Side-chain swaps in a nanobody designed against TreP

The target was TreP, with the sequence: MKFIKTIENLLTKAEQKGQAILNGRMNLGWGIFSDLQEKYAIEIDGNKLVMRHWGTQTIEIDLGMKEIVSYYGESNSDRDSLNTLVYCLGIAPNFRYLPSKDLFIYEN

The starting nanobody, numbered sequentially along its chain, was: DVQLVESGGGLVQPGGSLRLSCAASGDISDFNVMGWYRQAPGKQRELVATIYRAGFKTYADSVKGRFTISRDNAKNTVYLQMNSLRPEDTAVYYCNARSIDSSYTLYNYWGQGTLVTVSS

Predicted starting complex, target first:
Amino acid sequence: MKFIKTIENLLTKAEQKGQAILNGRMNLGWGIFSDLQEKYAIEIDGNKLVMRHWGTQTIEIDLGMKEIVSYYGESNSDRDSLNTLVYCLGIAPNFRYLPSKDLFIYEN
Amino acid sequence: DVQLVESGGGLVQPGGSLRLSCAASGDISDFNVMGWYRQAPGKQRELVATIYRAGFKTYADSVKGRFTISRDNAKNTVYLQMNSLRPEDTAVYYCNARSIDSSYTLYNYWGQGTLVTVSS
Repeated sequence: MKFIKTIENLLTKAEQKGQAILNGRMNLGWGIFSDLQEKYAIEIDGNKLVMRHWGTQTIEIDLGMKEIVSYYGESNSDRDSLNTLVYCLGIAPNFRYLPSKDLFIYEN
Repeated sequence: DVQLVESGGGLVQPGGSLRLSCAASGDISDFNVMGWYRQAPGKQRELVATIYRAGFKTYADSVKGRFTISRDNAKNTVYLQMNSLRPEDTAVYYCNARSIDSSYTLYNYWGQGTLVTVSS
């Protein structure tokens, strides 16, 4: 899984402190990058885990049931980060992104 | 093929302590996550504590600060240290393990359970 180290670090911090944020700069094209901003965030409150990518919530997980409550993605980065997250949580990494069909799905 | 065997349950007074053990027949470093669940009579099974391969741990709100999950990879064993026990902790405690193989198939394993009774 591509993002294992990054996701594990975020999970550890979020469990300890309620949230964890990794900052980054968005590629705006033409060699231009955004100011430093939140790239990934994980928040844990009781059994509720959420992750954000560039400020957009991409997943909610029930840690007690080990179930995906909701998800949203629109990129390969979203597929890869969500699959890495659920793999780390013992949930099958079955997110797929099919841009030709405008589809982002969890297959199960 | 994988077996999980719990031990360490028993009768204890409120405020007491117990340590549960879960011995695995396989290498526990191969599991993505291991954890403890409990089920009281007439209630649904609920998550108590989880330990992930990376060592990160989570707890149900009802047990935070009182229970500690840990593991010993050399002994292929996961532990639940239960302190400050209350009557509402009375339940059968089950060990659980999940692994995801190279084909991304999820395997979910359960032990037989060990009874914890907290009563004065």

All structures and all changes in binding described here came from computation, and none was measured.

The first variant, Phe56Met in CDR2, was expected to be a stronger binder than the starting design. Phenylalanine had rested against Leu11 and Glu15 on a helix of the target, and methionine kept both partners. Elsewhere, the nanobody's Asn32 now packed against target Tyr87, and its Leu106 against target Ile91. A flexible side chain may have fitted the helix more easily than a rigid ring and let the other loops settle. This variant became the template, the best design so far and the basis for further swaps.

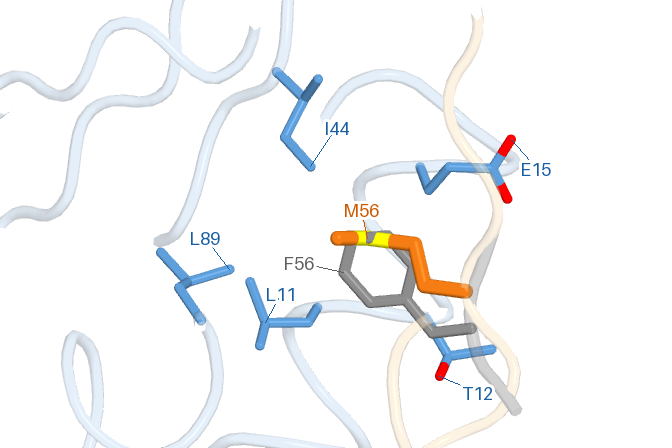
Phe56Met beside target Leu11, Glu15 and Ile44, with the old side chain in gray, the new one in orange and target residues in blue. Each close-up shows one of several predicted models, with close polar atoms joined by dashes; the text counts only contacts that most of the models share.

Ile100Tyr, in CDR3, was predicted to be severely damaging. Isoleucine had lain against Tyr87, Gly90 and Pro93 of the target, where a helix gives way to a loop. Tyrosine retained these contacts and added hydrogen bonds to the backbone of target Tyr87 and Ile91, so the contacts alone did not explain the result. The site may suit a compact, nonpolar side chain better than a long ring with a polar tip. The template kept Ile100.

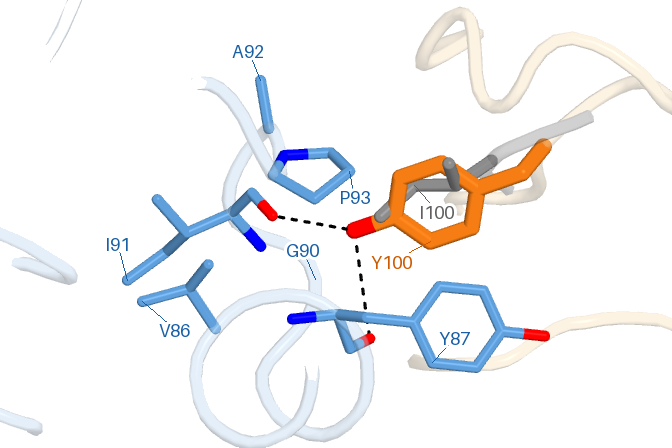
Ile100Tyr among target Tyr87, Gly90, Ile91 and Pro93.

The CDR2 swap Tyr59Val was predicted to be tolerated, with essentially no change in binding. The tyrosine had only grazed target Asn47, and valine made no lasting contact with TreP. The ring had apparently contributed little, but removing it brought no gain, and the swap was not carried forward.

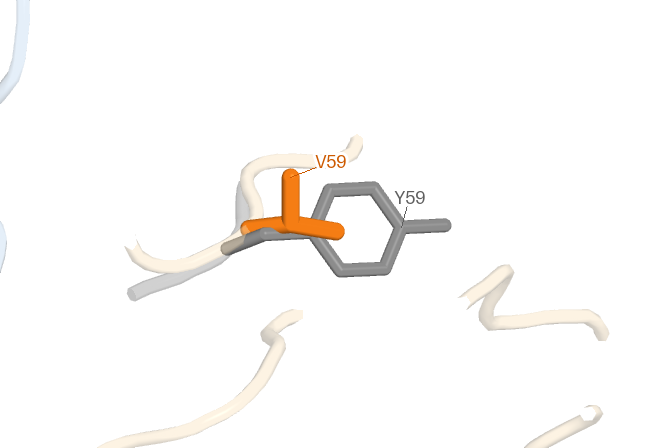
Tyr59Val, with no target residue near enough to be drawn.

With Leu106Phe in CDR3, the nanobody was expected to be a much weaker binder. Leucine had sat against Ile91 and Ala92 in the target loop, whereas phenylalanine left both and merely brushed target Gly90. Both side chains are hydrophobic, which pointed to shape as the difficulty: the broad, flat ring probably could not lie where the branched leucine had. Leu106 was retained.

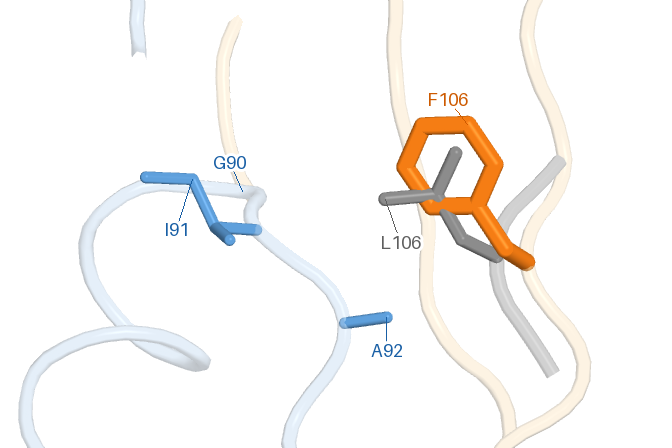
Leu106Phe near target Gly90, Ile91 and Ala92.

The double swap Tyr52Trp/Tyr104Glu was predicted to be highly damaging. In the template, Tyr52 of CDR2 covered target Leu89, and Tyr104 of CDR3 lay against target Met1 and Pro93. The variant could not be placed on TreP with confidence, so its new contacts were unknown. Tryptophan might have crowded its site, or glutamate might have put a charge against a nonpolar surface, but the two effects could not be separated. Neither swap was kept.

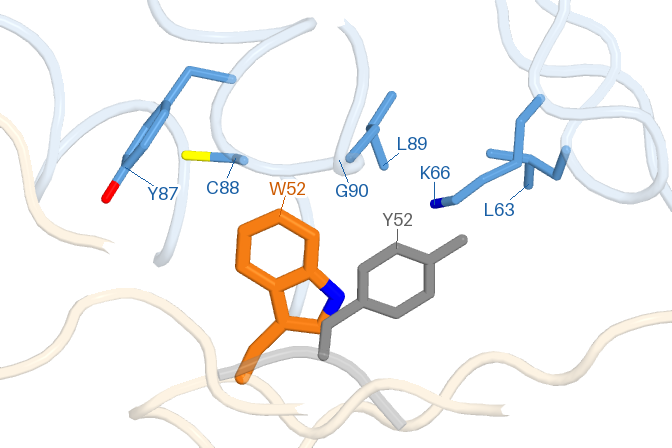
Tyr52Trp with target Leu89 and the surrounding Leu63, Lys66 and Tyr87.

Lys57Leu, in CDR2, was predicted to be neutral. Lysine and leucine alike made only glancing contact with target Glu15, suggesting that the positive charge had done little there. Elsewhere, the nanobody's Tyr37 gained a hydrogen bond to target Lys66 and its Arg98 packed against target Gly90, while its Leu106 lost contact with target Ile91. These shifts brought no net benefit, and the template was unchanged.

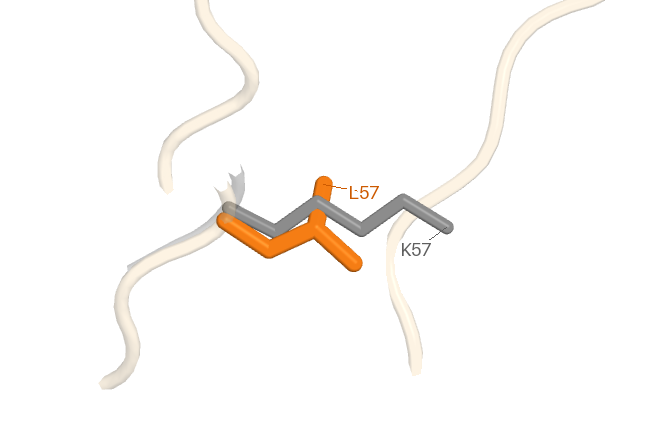
Lys57Leu, shown without target residues because none lay close enough.

Val33Ala/Tyr104Gly, which shortened side chains in CDR1 and CDR3, was predicted to be advantageous. Valine had skimmed target Lys66, Leu89 and Gly90, and alanine had no persistent partner. Glycine gave up the tyrosine's packing against target Met1 and Pro93 and only lightly touched target Ala92, Pro93 and Asn94. The nanobody's Leu106 also lost its contact with target Ile91, so that contact was evidently dispensable. Such losses did not account for an improvement, although less crowding or a more flexible CDR3 could have helped. Neither swap could be credited alone, and both entered the new template.

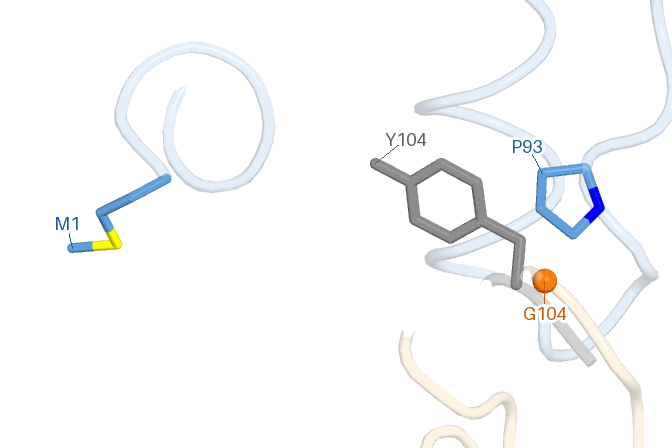
Tyr104Gly next to target Met1 and Pro93.

A far weaker binder was expected from Ile100Gln. The isoleucine's fit against target Tyr87, Gly90 and Pro93 gave way to a complex with no reliable arrangement. A polar amide is a poor partner for aromatic and proline rings, and it is costly to remove from water. Taken with the tyrosine variant, this suggested that the site called for a compact hydrocarbon side chain. Ile100 again stayed.

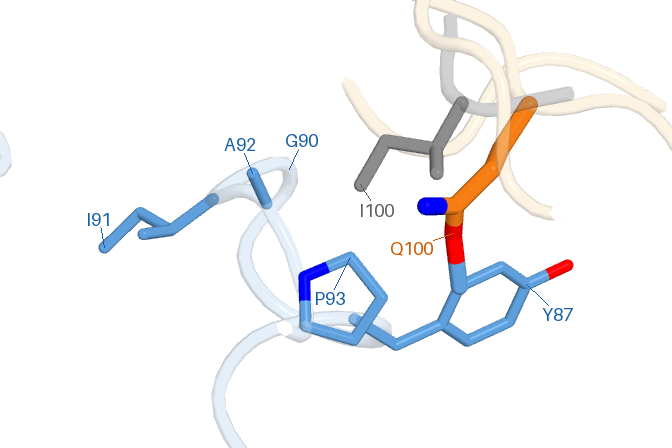
Ile100Gln beside target Tyr87, Gly90 and Pro93.

The Arg53Val/Gly104Ala variant was expected to be a weaker binder than the template. Arg53, in CDR2, had formed a hydrogen bond with target Tyr87, whereas valine, short and unable to make that bond, only just reached target Glu8. Alanine at position 104 packed against target Pro93, which glycine had scarcely met. The lost hydrogen bond was a plausible cause, though a cost from the alanine could not be excluded. Both swaps were set aside.

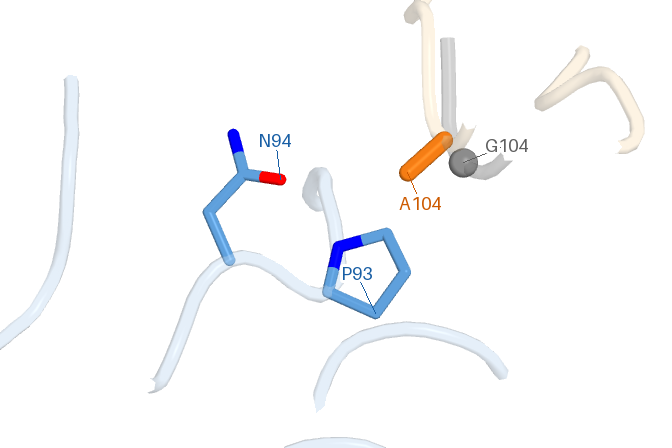
Gly104Ala close to target Pro93 and Asn94.

In CDR1, Asn32Tyr was predicted to be very damaging. The asparagine had packed against target Tyr87 and formed a hydrogen bond to its backbone, and with tyrosine no dependable binding mode emerged. A short amide can reach a backbone group at close range, whereas a phenol places its polar atom much farther out and probably had too little room. The template retained Asn32.

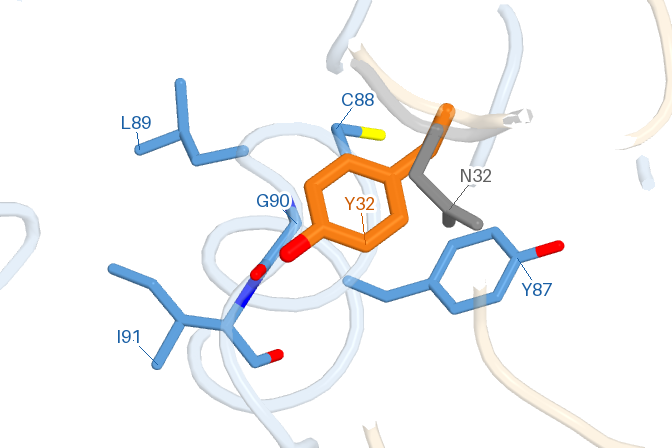
Asn32Tyr, with the variant laid onto the template's pose, near target Tyr87, Cys88 and Leu89.

Thr105Val was expected to leave binding much as it was. Neither side chain at this CDR3 position stayed in contact with TreP. The two are similar in shape, and exchanging a hydroxyl for a methyl group away from the target apparently mattered little. The swap was not adopted.

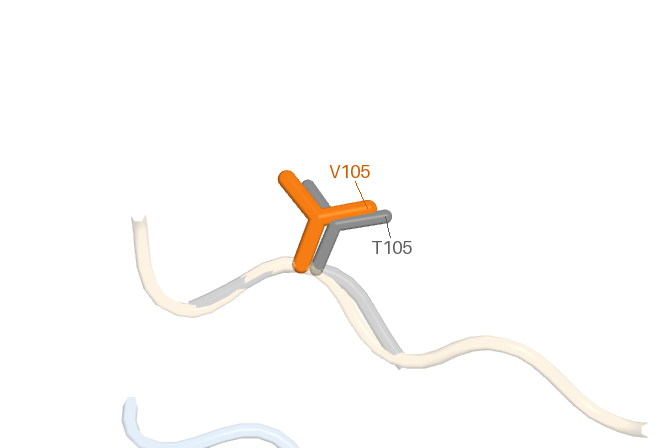
Thr105Val, with no target residue within drawing range.

The prediction for Thr50Lys, in CDR2, was a much weaker binder. Threonine had formed a hydrogen bond with Lys66 on a strand of the target, and the variant's position on TreP was left uncertain. The swap replaced a small hydroxyl-bearing partner for that lysine with a long side chain of the same charge, so repulsion and crowding were both likely. Thr50 remained in place.

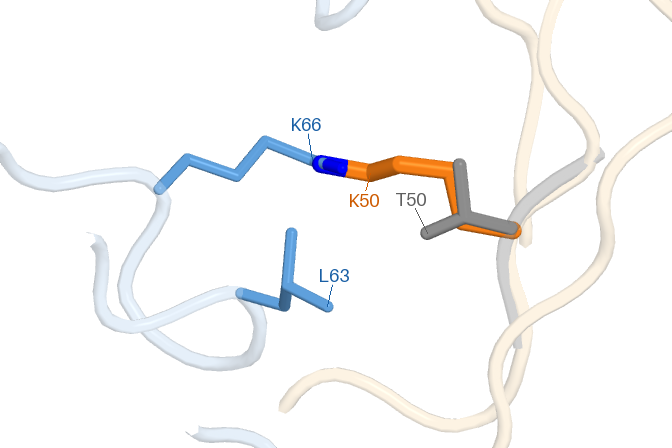
Thr50Lys, superimposed on the template's pose, with target Leu63 and Lys66.

Thr58Tyr, also in CDR2, was predicted to be advantageous. Threonine had made only faint contact with target Leu63. Tyrosine lay against Asn47, Leu63 and Gly64 in the target's loops and formed a hydrogen bond with Asn47. In addition, the nanobody's Met56 reached target Ile44, the backbone of its Lys57 formed a hydrogen bond with target Glu15, and its Arg98 packed against target Gly90. The ring seemed to fill space that threonine had left unused, while its hydroxyl suited a polar neighbor. This variant became the template.

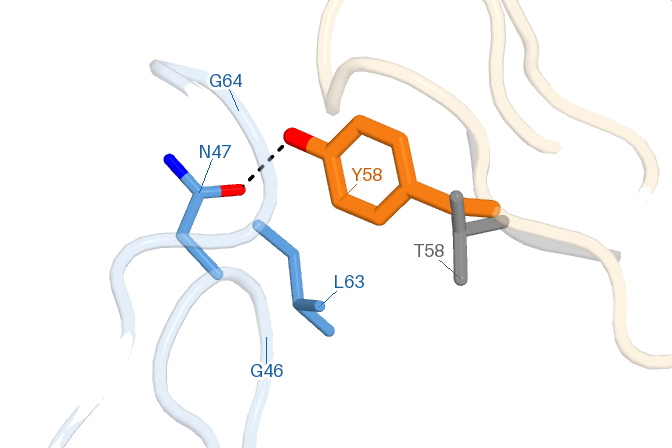
Thr58Tyr alongside target Asn47, Leu63 and Gly64.

Gly104Arg was predicted to be tolerated, with no appreciable gain or loss. Where glycine had hardly engaged the target loop, arginine packed against target Pro93 and formed a hydrogen bond to its backbone. It also came close to target Arg96, and repulsion between the like charges may have offset the new contacts. The template kept glycine.

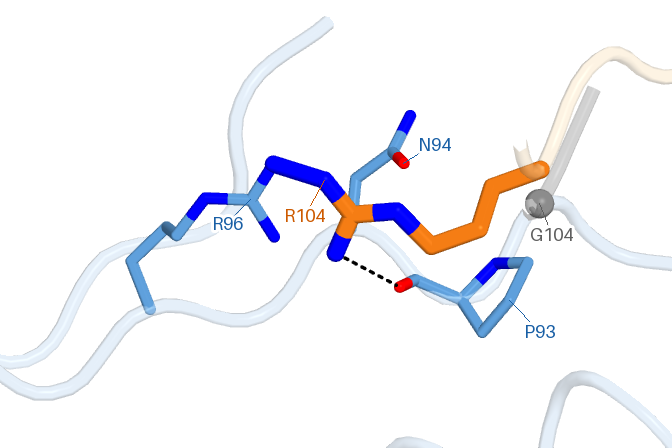
Gly104Arg near target Pro93, Asn94 and Arg96.

Arg53Ser was expected to yield a far weaker binder. In this template, the arginine formed a salt bridge with target Glu8 and both packed against and hydrogen-bonded to target Tyr87. With serine, the complex could not be modelled with confidence. Serine, like the valine tried earlier, lacked the length and charge to span these partners, and this single swap gave firmer evidence that the arginine mattered. Arg53 was preserved.

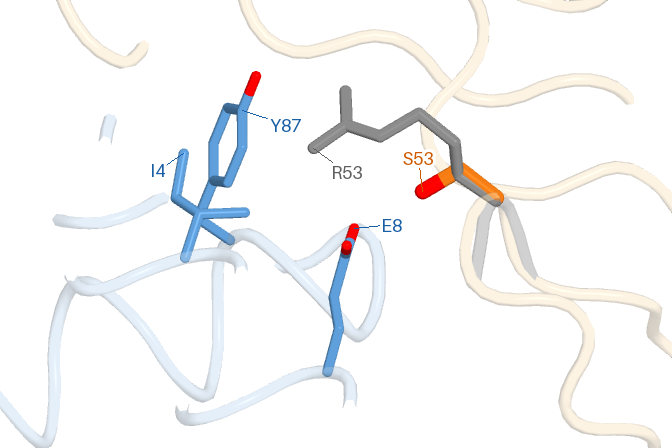
Arg53Ser, overlaid on the template's pose, with target Ile4, Glu8 and Tyr87.

Tyr52Asp was predicted to be severely damaging. The tyrosine ring had shielded target Leu89, and no trustworthy complex was obtained with aspartate. A short, charged side chain would probably have left that leucine poorly covered. Since the earlier variant containing tryptophan here had also fared badly, the site may demand a particular size as well as a nonpolar face, although that variant carried a second swap. Tyr52 was kept.

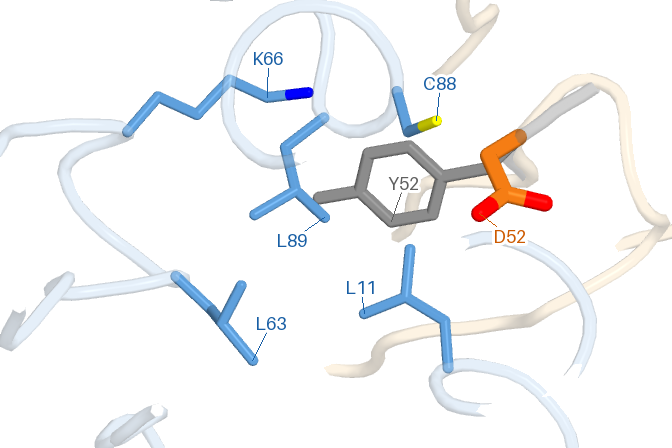
Tyr52Asp, placed on the template's pose, among target Leu11, Leu63, Lys66 and Leu89.

The best design overall was therefore the Thr58Tyr variant, which carried Val33Ala/Phe56Met/Thr58Tyr/Tyr104Gly relative to the start. Its interface was modelled with confidence, and it was expected to be a much stronger binder than the starting nanobody.

Its sequence was: DVQLVESGGGLVQPGGSLRLSCAASGDISDFNAMGWYRQAPGKQRELVATIYRAGMKYYADSVKGRFTISRDNAKNTVYLQMNSLRPEDTAVYYCNARSIDSSGTLYNYWGQGTLVTVSS

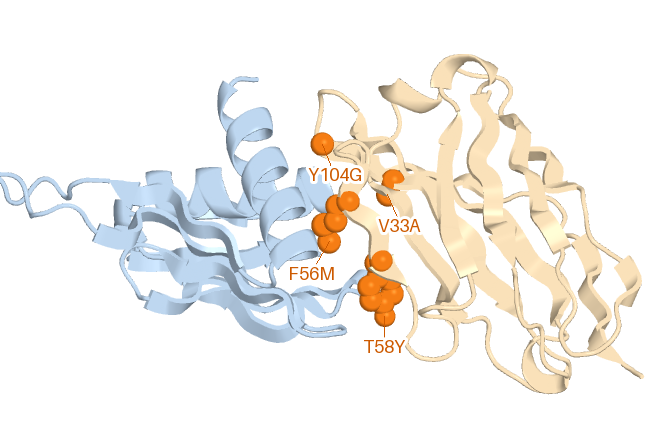
The whole final complex, with TreP in pale blue, the nanobody in pale orange and the side chains that differ from the start as orange spheres.

Taken together, the predictions favored a binder that closely fitted the stretch of TreP from Tyr87 to Pro93. On the nanobody, this meant a small amide at position 32 for the backbone of target Tyr87, a tyrosine at 52 over target Leu89, and a compact hydrophobic residue at 100 against target Tyr87, Gly90 and Pro93. They also favored a long, positive side chain at 53 to span target Glu8 and Tyr87, and a small hydroxyl at 50 for target Lys66. The nanobody's Arg98 and framework Leu47 lay against that lysine too, but were never varied. The modelled gains came from a flexible methionine at 56 against target Leu11 and Glu15, a tyrosine at 58 reaching target Asn47, Leu63 and Gly64, and smaller residues at 33 and 104 introduced together.

The predictions disfavored bulky rings at nanobody positions 32, 100 and 106, a polar amide at 100, an acid at 52, a short side chain at 53, and a lysine at 50 facing target Lys66. They were indifferent to the swaps tried at 57, 59 and 105, where the side chains had little or no contact with TreP. Nor did they reward extra hydrogen bonds as such: tyrosine at 100 and arginine at 104 each gained hydrogen bonding to the target's backbone without improving the computed binding.